Designing an antibody Fv against a J domain-containing protein

The target is a J domain-containing protein from a Gammaproteobacteria bacterium.

Target sequence: MMNLTQCYKILDIKGNEDLSKIKRAFIKVALKHHPDKTSNDLDSNQRFIEAREAYDNIMKFKKLTG

Starting Fv, numbered sequentially along each chain: VH: EVQLVESGGGLVKPGGSLRLSCAASGFIFKNDDMSWVRQTPEKRLEWVATITFNGIVTYFPDSVQGRFTISRDNAKNSLYLQMNSLRAEDTAVYYCARDRFLGVMPVIDSWGQGTTVTVSS VL: DIVMTQTPLSLSVTPGQPASISCKSSQSLDLLEDFRFVNWYLQKPGQSPQLLIYLASKRLSGVPDRFSGSGSGTDFTLKISRVEAEDVGVYYCLQNFQEVRTFGGGTKVEIK

Predicted complex (target, then binder):
């Protein structure tokens, strides 16, 4: 499980953003690795998964702390 | 071919509990988020739970938060819904659903046949 | 929660004629100009729902091109250019803009 500092770096955010800005950051990373915009190679798929894990971990933390 | 087979439905009294199971095949289960969606007798669809592909994060609507728990066993290709403190309004057909990443967000793209839960005195 | 209001509640359509189903959300479902977080499902009689359209306008592989989705902001539409007998059933929109997902109330499509 990635720690929050790693998650923030993956999404290129500081960690104090509101939920809407965090979602926008995730979508920007997802767009770089979108199947329609990449060759669907293994590195792009892994980065897509990393971004999703980072987003989900941040959302879990924010829901626990409000 | 994606197959999702639900089980565990039945008749239960208010305040009771049920555990639903879903057996998945035909796709790499551990790569996709999974959801439960229910259909009321009035034919309304209600999303009731999502669990992320790695099982770390779960999401629920307020109507079931605190009463329902979702879990998955990626080694057994299985999804579960534990339903506690059941109420009459929980009466529905419960669908297991694959929540596959299409574009930039997960999309519920495959549904099982459903299992019926009836909460009645 | 985002409320999804679906109209009409039912349609009776002569075979070969177009059909249009509206879904209106209580808040915008757009993100980053290009993404509209509405999916459309069809539940045929006696079957489970099936996905037709995602991201408001993208057809799932295998869905006939007579189905099209459009819209932005709070207003979304599913169109069937020529309704066929196999298109009968109940159509639902779904928002997945938030982690808490909500469906529209459904539109029953029948052949008259």
């Amino acid at each position: 499980m990635m720690n929050l500092t790693q998650c923030y770096k993956i999404l290129d955010i500081k960690g104090n953003e509101d939920l809407s800005k965090i979602k926008r950051a995730f979508i920007k990373v997802a767009l770089k690795h979108h199947p329609d915009k990449t060759s669907n190679d293994l590195d792009s798929n892994q980065r897509f998964i990393e971004a999703r894990e980072a987003y989900d971990n941040i959302m879990k933390f924010k829901k626990l702390t409000g | 071919e994606v197959q999702l087979v639900e089980s565990g439905g039945g008749l239960v009294k208010p305040g009771g509990s049920l555990r639903l199971s879903c057996a998945a095949s035909g796709f790499i289960f551990k790569n996709d988020d999974m959801s439960w969606v229910r259909q009321t007798p009035e034919k309304r669809l209600e999303w009731v739970a999502t669990i992320t592909f790695n099982g770390i994060v779960t999401y629920f609507p307020d109507s079931v938060q605190g009463r329902f728990t979702i879990s998955r066993d990626n080694a057994k290709n299985s999804l579960y819904l534990q339903m506690n403190s059941l109420r009459a309004e929980d009466t529905a057909v419960y669908y297991c659903a694959r929540d596959r990443f299409l574009g930039v967000m997960p999309v519920i793209d495959s549904w099982g046949q459903g299992t019926t839960v009836t909460v009645s005195s | 929660d985002i409320v999804m209001t679906q109209t009409p509640l039912s349609l009776s359509v002569t075979p070969g004629q177009p059909a249009s189903i509206s879904c209106k959300s209580s808040q915008s479902l757009d993100l980053l100009e290009d993404f509209r977080f509405v999916n459309w499902y069809l539940q045929k009689p006696g079957q489970s729902p099936q996905l037709l359209i995602y991201l408001a306008s993208k057809r799932l592989s295998g869905v006939p091109d007579r189905f099209s989705g459009s819209g932005s902001g709070t207003d979304f539409t599913l169109k069937i250019s020529r309704v066929e007998a196999e298109d009968v059933g109940v159509y639902y929109c779904l928002q997945n803009f938030q982690e808490v997902r909500t469906f529209g109330g459904g539109t029953k499509v029948e052949i008259k």

All structures here are generated by a model and all binding effects are predicted from them, so neither is measured.

1. How does the combination of heavy-chain F53L, F101L and G103E rate for predicted affinity: positive, negative or null? Negative, most likely. In the starting design, heavy-chain F53 rests against target I49, R52 and E53, and heavy-chain F101 against target F26, F48 and R52, while heavy-chain G103 grazes target H34 and F48. The mutant cannot be placed on the target with confidence, so its contacts are unknown. Trading aromatic rings for leucines may loosen the packing, and glutamate may crowd a spot that suits glycine, but these effects cannot be separated. The starting design remains the baseline.

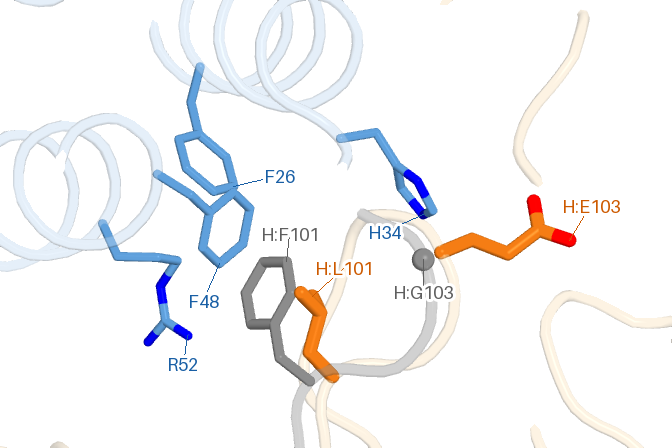
Heavy-chain F101L and G103E are shown with target F26, H34, F48 and R52, with old side chains in gray, new ones in orange and target residues in blue. The close-ups each come from a single predicted structure, whose polar contacts are dashed; only those that persist from model to model count as bonds in the text.

2. Is predicted binding better after light-chain L32M, or not? Better, yes. The leucine in CDR-L1 lies against target I27 and K28, whereas the methionine lies against target R24 and I27. Methionine is still hydrophobic but is longer and unbranched, which may let it reach the aliphatic stem of target R24 without giving up I27, about a helical turn away. The mutation is carried into the baseline.

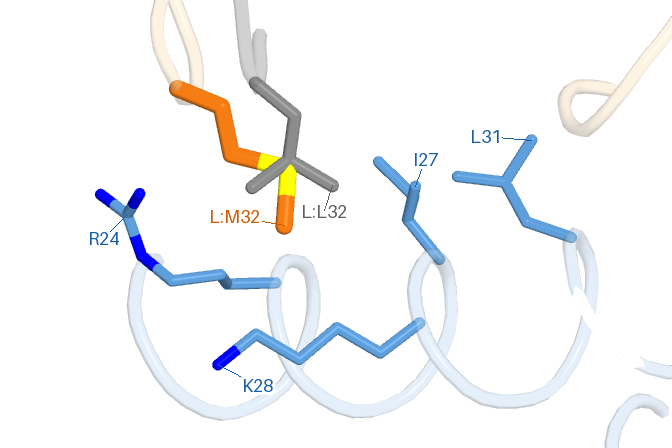
Light-chain L32M is shown with target R24, I27, K28 and L31.

3. Is a gain, a loss or no change expected from heavy-chain F53M and F101V with light-chain E99M? A large loss. In the baseline, the phenylalanines of CDR-H2 and CDR-H3 both meet target R52 and together cover the hydrophobic target residues F26, F48 and I49. Light-chain E99 only brushes target Y55 and M59. No reliable bound arrangement emerges for the mutant. Removing both rings is a plausible cause, as in mutant 1, although no single mutation can be blamed. The baseline is unchanged.

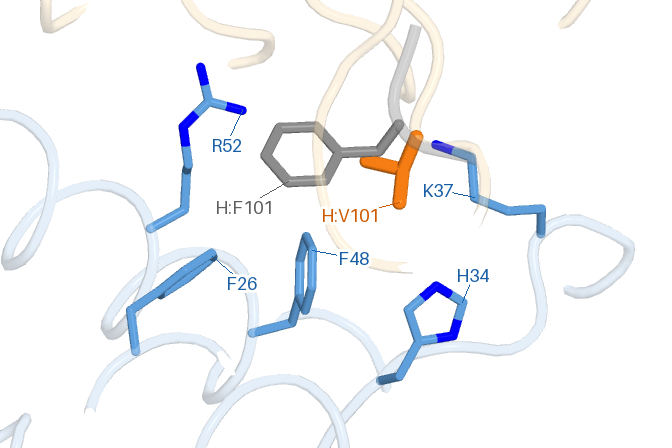
Heavy-chain F101V is shown with target F26, H34, K37, F48 and R52.

4. Is heavy-chain F101E positive, negative or null for predicted affinity? Strongly negative, most likely. The phenylalanine in CDR-H3 nestles against target F26, F48 and R52, and with glutamate in its place the model finds no convincing way to dock the antibody. An acid might look like a good partner for target R52, but the rest of this patch is aromatic. The likely problem is that glutamate both removes the ring and brings a charge to a surface that prefers nonpolar contact. The mutation is dropped.

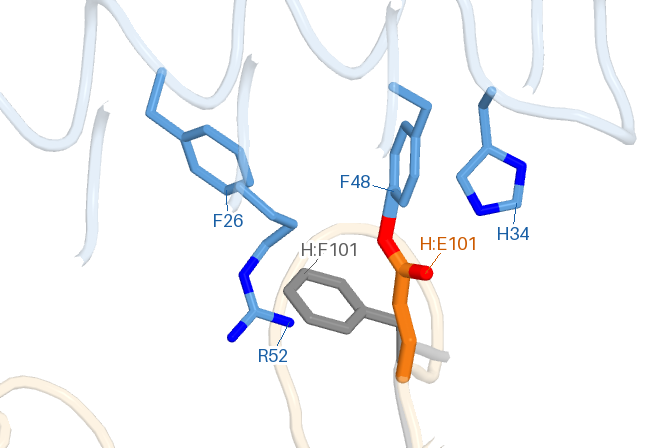
Heavy-chain F101E is shown with target F26, H34, F48 and R52.

5. Is modelled binding better after heavy-chain N54W, or not? No, it is worse. The asparagine in CDR-H2 forms a hydrogen bond with target E53. Tryptophan gives up that bond and spreads over target E53, D56 and N57, and elsewhere heavy-chain V104 loses its contact with target A30. A bulky ring on this polar, acidic surface probably displaces water without making up for the lost hydrogen bond, so covering more of the target need not help. The baseline keeps its asparagine.

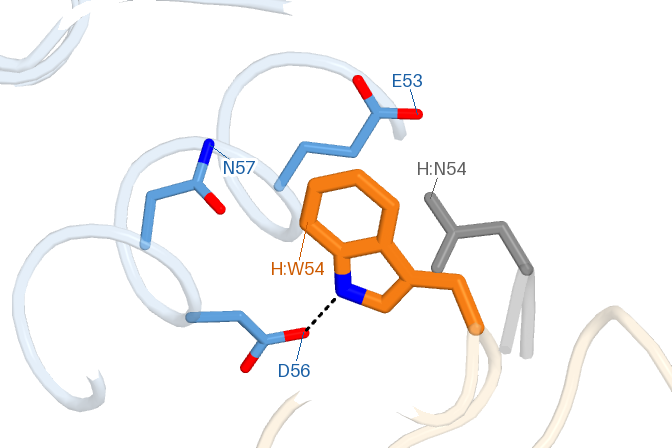
Heavy-chain N54W is shown with target E53, D56 and N57.

6. Gain, loss or no change in predicted binding from heavy-chain F101Y? Gain. Tyrosine sits against target F26, F48 and R52, just as phenylalanine does, so the aromatic packing survives. The added hydroxyl may suit the polar edge of the patch near the arginine, but no new hydrogen bond appears, and the contacts alone do not explain the improvement. Heavy-chain Y101 joins the baseline.

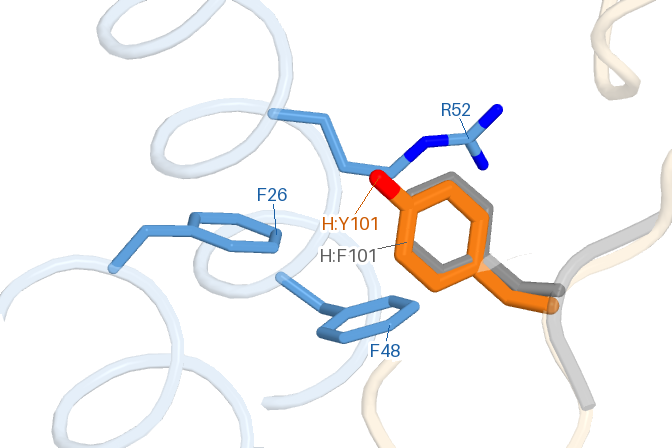
Heavy-chain F101Y is shown with target F26, F48 and R52.

7. How do heavy-chain Y101H and V104K with light-chain M32F rate for predicted affinity: positive, negative or null? Strongly negative, most likely. In the baseline, heavy-chain Y101 covers target F26, F48 and R52, heavy-chain V104 meets target I27, A30 and L31, and light-chain M32 lies along target R24, I27 and K28. The mutant has no dependable placement from which to read new contacts. Lysine may be unwelcome on the hydrophobic helix face, histidine may be too small and polar to replace tyrosine, and phenylalanine may lack the flexibility of methionine. Any of these could contribute, and none of the mutations is kept.

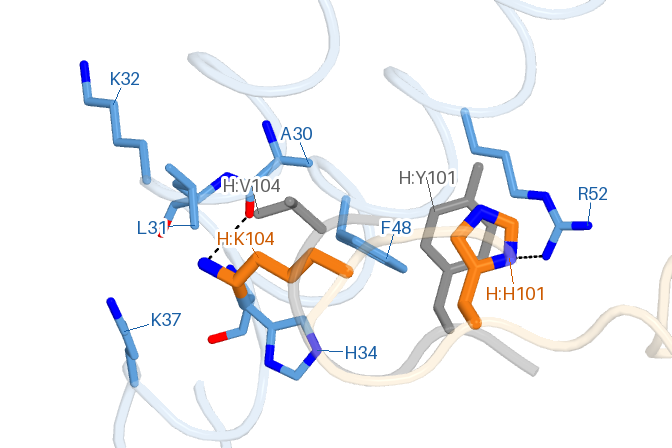
Heavy-chain V104K and Y101H are shown with target A30, L31, K32, H34, K37, F48 and R52.

8. Is predicted binding better after light-chain F97S, or not? Not better; it is about the same. This CDR-L3 residue makes a backbone hydrogen bond with target K23, and serine preserves it, which suggests that the ring is dispensable. Elsewhere, heavy-chain V57 picks up target K63, light-chain F37 reaches target I27, and light-chain E99 forms a salt bridge with target K63. These additions bring no clear predicted benefit, and the baseline stands.

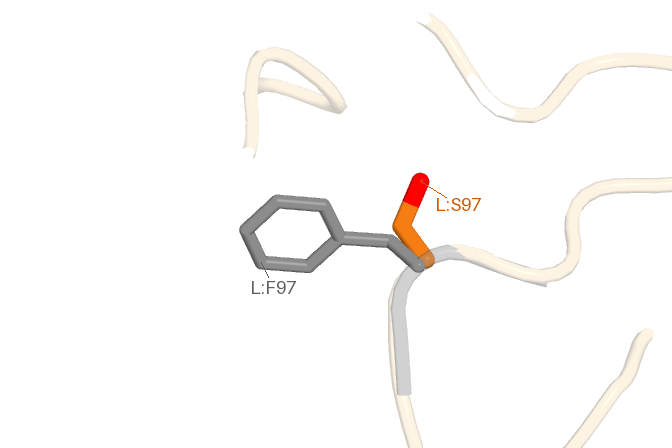
Light-chain F97S is shown, with no target residue close enough to be drawn.

9. Is a gain, a loss or no change predicted from heavy-chain Y59A and G103T with light-chain M32E? A loss. Heavy-chain position 59 exchanges a glancing contact with target M59 for one with target K63, and heavy-chain T103 keeps the backbone hydrogen bond that glycine makes with target H34. Light-chain E32 forms a salt bridge with target R24 but gives up the packing against target I27 and K28. Light-chain E99 also gains a salt bridge, with target K63. Exposed ion pairs may be poor compensation for lost nonpolar contact, though the heavy-chain mutations could share the blame. The mutant is set aside.

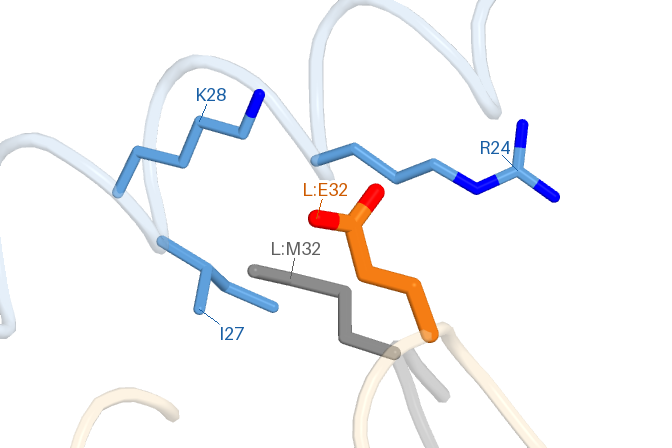
Light-chain M32E is shown with target R24, I27 and K28.

10. Taken together, are heavy-chain F53Y, Y101V and G103Q positive, negative or null for computed affinity? Negative, most likely. Heavy-chain Y53 touches target E53 and hydrogen-bonds to it, but leaves target I49 and R52. Heavy-chain V101 reaches target F48 and falls short of F26 and R52. Heavy-chain Q103 retains the backbone bond with target H34, while heavy-chain N31 loses its backbone bond with target R52. The shared retreat from that arginine and its hydrophobic neighbors probably accounts for the decline, without singling out a mutation. The baseline stays as it is.

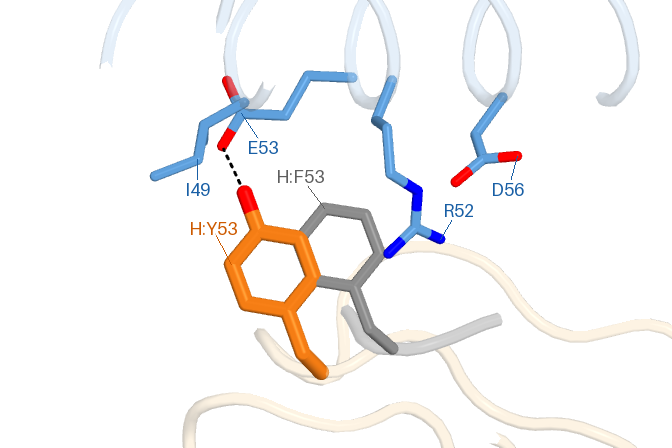
Heavy-chain F53Y is shown with target I49, R52, E53 and D56.

11. Is predicted binding better after heavy-chain N31L with light-chain E33P and F97L, or not? Better, yes. Heavy-chain L31 in CDR-H1 keeps the backbone hydrogen bond with target R52, and light-chain L97 keeps the one with target K23. Light-chain position 33 has no lasting contact with the target before or after. Elsewhere, heavy-chain Y59 gains target K63, and light-chain L31 gains target S20 while losing target I27. Proline may stiffen CDR-L1 in a useful shape, but the unchanged contacts at the mutated positions leave the cause open. All three mutations enter the baseline.

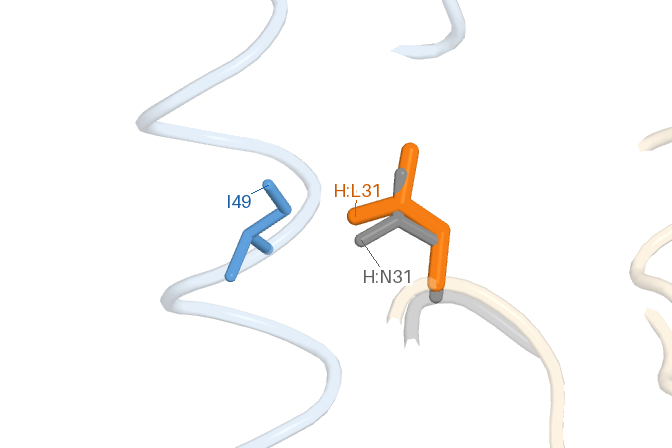
Heavy-chain N31L is shown with target I49.

12. Gain, loss or no change in modelled binding from heavy-chain R100K and M105I with light-chain Q98D? Gain. Heavy-chain position 100 makes no consistent target contact either way, heavy-chain I105 touches target I27 more lightly than methionine does, and light-chain position 98 still only skims target K23. Around them, heavy-chain I56 and V57 gain target N57 and K63, respectively, and light-chain F37 gains target K23. Light-chain E99 loses its salt bridge with target K23 and its hydrogen bond with target Y55. The benefit may be indirect, with changes in CDR-H3 and CDR-L3 reseating the antibody a little. The mutations are carried forward as a group.

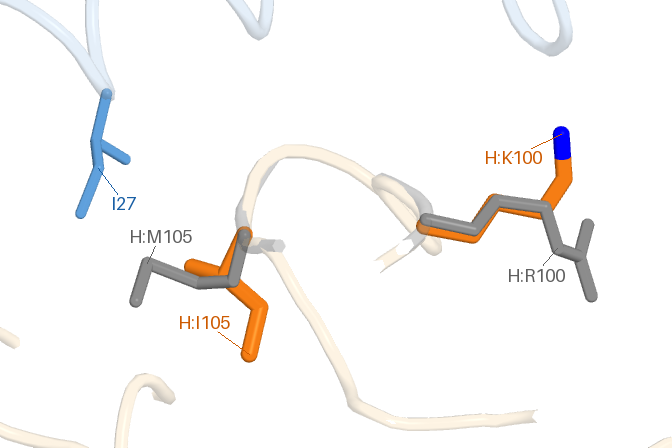
Heavy-chain M105I and R100K are shown with target I27.

13. How does light-chain R101K rate for predicted affinity: positive, negative or null? Null, most likely. Neither arginine nor lysine at this CDR-L3 position stays in touch with the target. The swap also preserves the positive charge, so the interface presumably feels little difference. The baseline keeps its arginine.

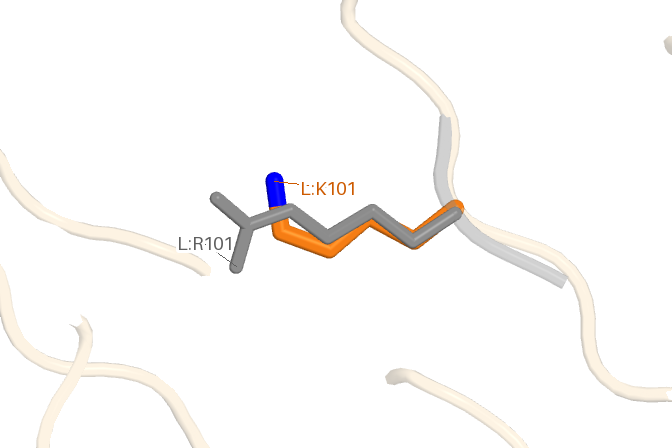
Light-chain R101K is shown, with no target residue near enough to appear.

14. Is binding expected to be better after heavy-chain Y101V, or not? No, it is worse. Tyrosine spans target F26, F48 and R52, whereas valine meets only F48. Valine is hydrophobic but appears too short to bridge the patch as a ring does. The same shrinkage occurs in mutant 10, and here this mutation alone is enough to lower predicted binding. Tyrosine stays in the baseline.

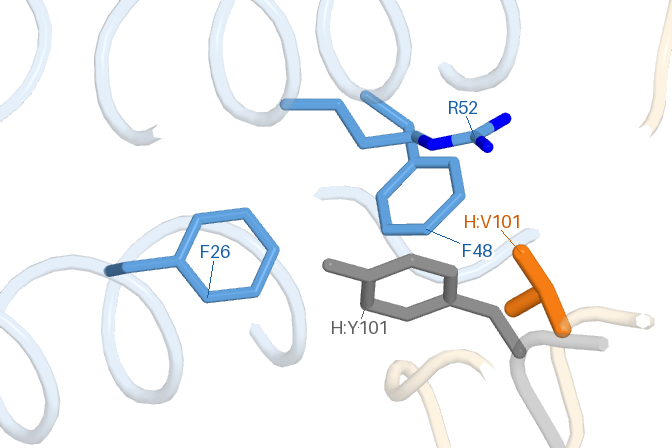
Heavy-chain Y101V is shown with target F26, F48 and R52.

15. Is a gain, a loss or no change predicted from heavy-chain N54I and Y101W with light-chain L31G? A large loss. Heavy-chain I54 leans on target E53, where asparagine has only faint contact with target E53 and D56. Heavy-chain W101 still covers target F26, F48 and R52, and heavy-chain T52 gains a hydrogen bond with target D56. Light-chain G31, however, has no side chain to replace the packing of leucine against target K23 and R24, and light-chain F37 also loses target K23. A weakened CDR-L1 grip is a plausible cause, but a poor fit of tryptophan or isoleucine cannot be excluded. The mutant is not kept.

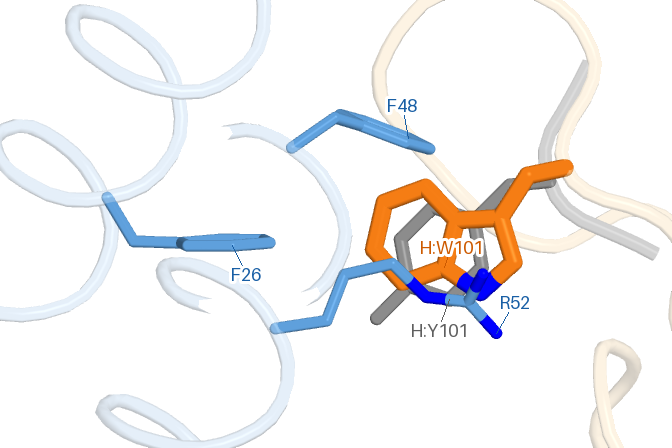
Heavy-chain Y101W is shown with target F26, F48 and R52.

The best design overall is mutant 12, which has a confidently modelled interface and is predicted to bind far better than the starting Fv. It carries heavy-chain N31L, R100K, F101Y and M105I, and light-chain L32M, E33P, F97L and Q98D.

Final sequence: VH: EVQLVESGGGLVKPGGSLRLSCAASGFIFKLDDMSWVRQTPEKRLEWVATITFNGIVTYFPDSVQGRFTISRDNAKNSLYLQMNSLRAEDTAVYYCARDKYLGVIPVIDSWGQGTTVTVSS VL: DIVMTQTPLSLSVTPGQPASISCKSSQSLDLMPDFRFVNWYLQKPGQSPQLLIYLASKRLSGVPDRFSGSGSGTDFTLKISRVEAEDVGVYYCLQNLDEVRTFGGGTKVEIK

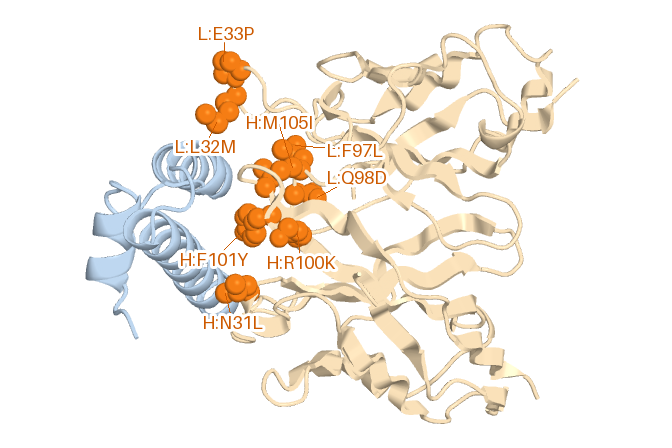
The whole final complex is shown with the target in pale blue, the antibody in pale orange and the side chains that differ from the start as orange spheres.

Against this target, the predictions favor an aromatic ring at heavy-chain position 101 across target F26, F48 and R52, with tyrosine preferred to phenylalanine. In the best model, target R52 is also held by the ring of heavy-chain F53, a salt bridge from heavy-chain D33 and a backbone hydrogen bond with heavy-chain L31. Heavy-chain T52, I56, V57 and T58 extend the interface along target D56, N57, K60 and K63.

Along the target helix from K23 to L31, the predictions favor nonpolar side chains: heavy-chain V104 and light-chain L31, M32, F35 and F37, with methionine preferred to leucine at light-chain position 32. Heavy-chain position 103 and light-chain position 97 make backbone hydrogen bonds with target H34 and K23, respectively, and these persist with several different side chains.

The predictions argue most directly against an acidic or short side chain at heavy-chain position 101 and against tryptophan at heavy-chain position 54. With less certainty, because the mutations come in groups, they also disfavor replacing heavy-chain F53 or G103, putting a charge at heavy-chain position 104 or light-chain position 32, and cutting light-chain L31 back to glycine. Overall, they favor keeping aromatic and nonpolar packing intact over trading it for a new hydrogen bond or salt bridge.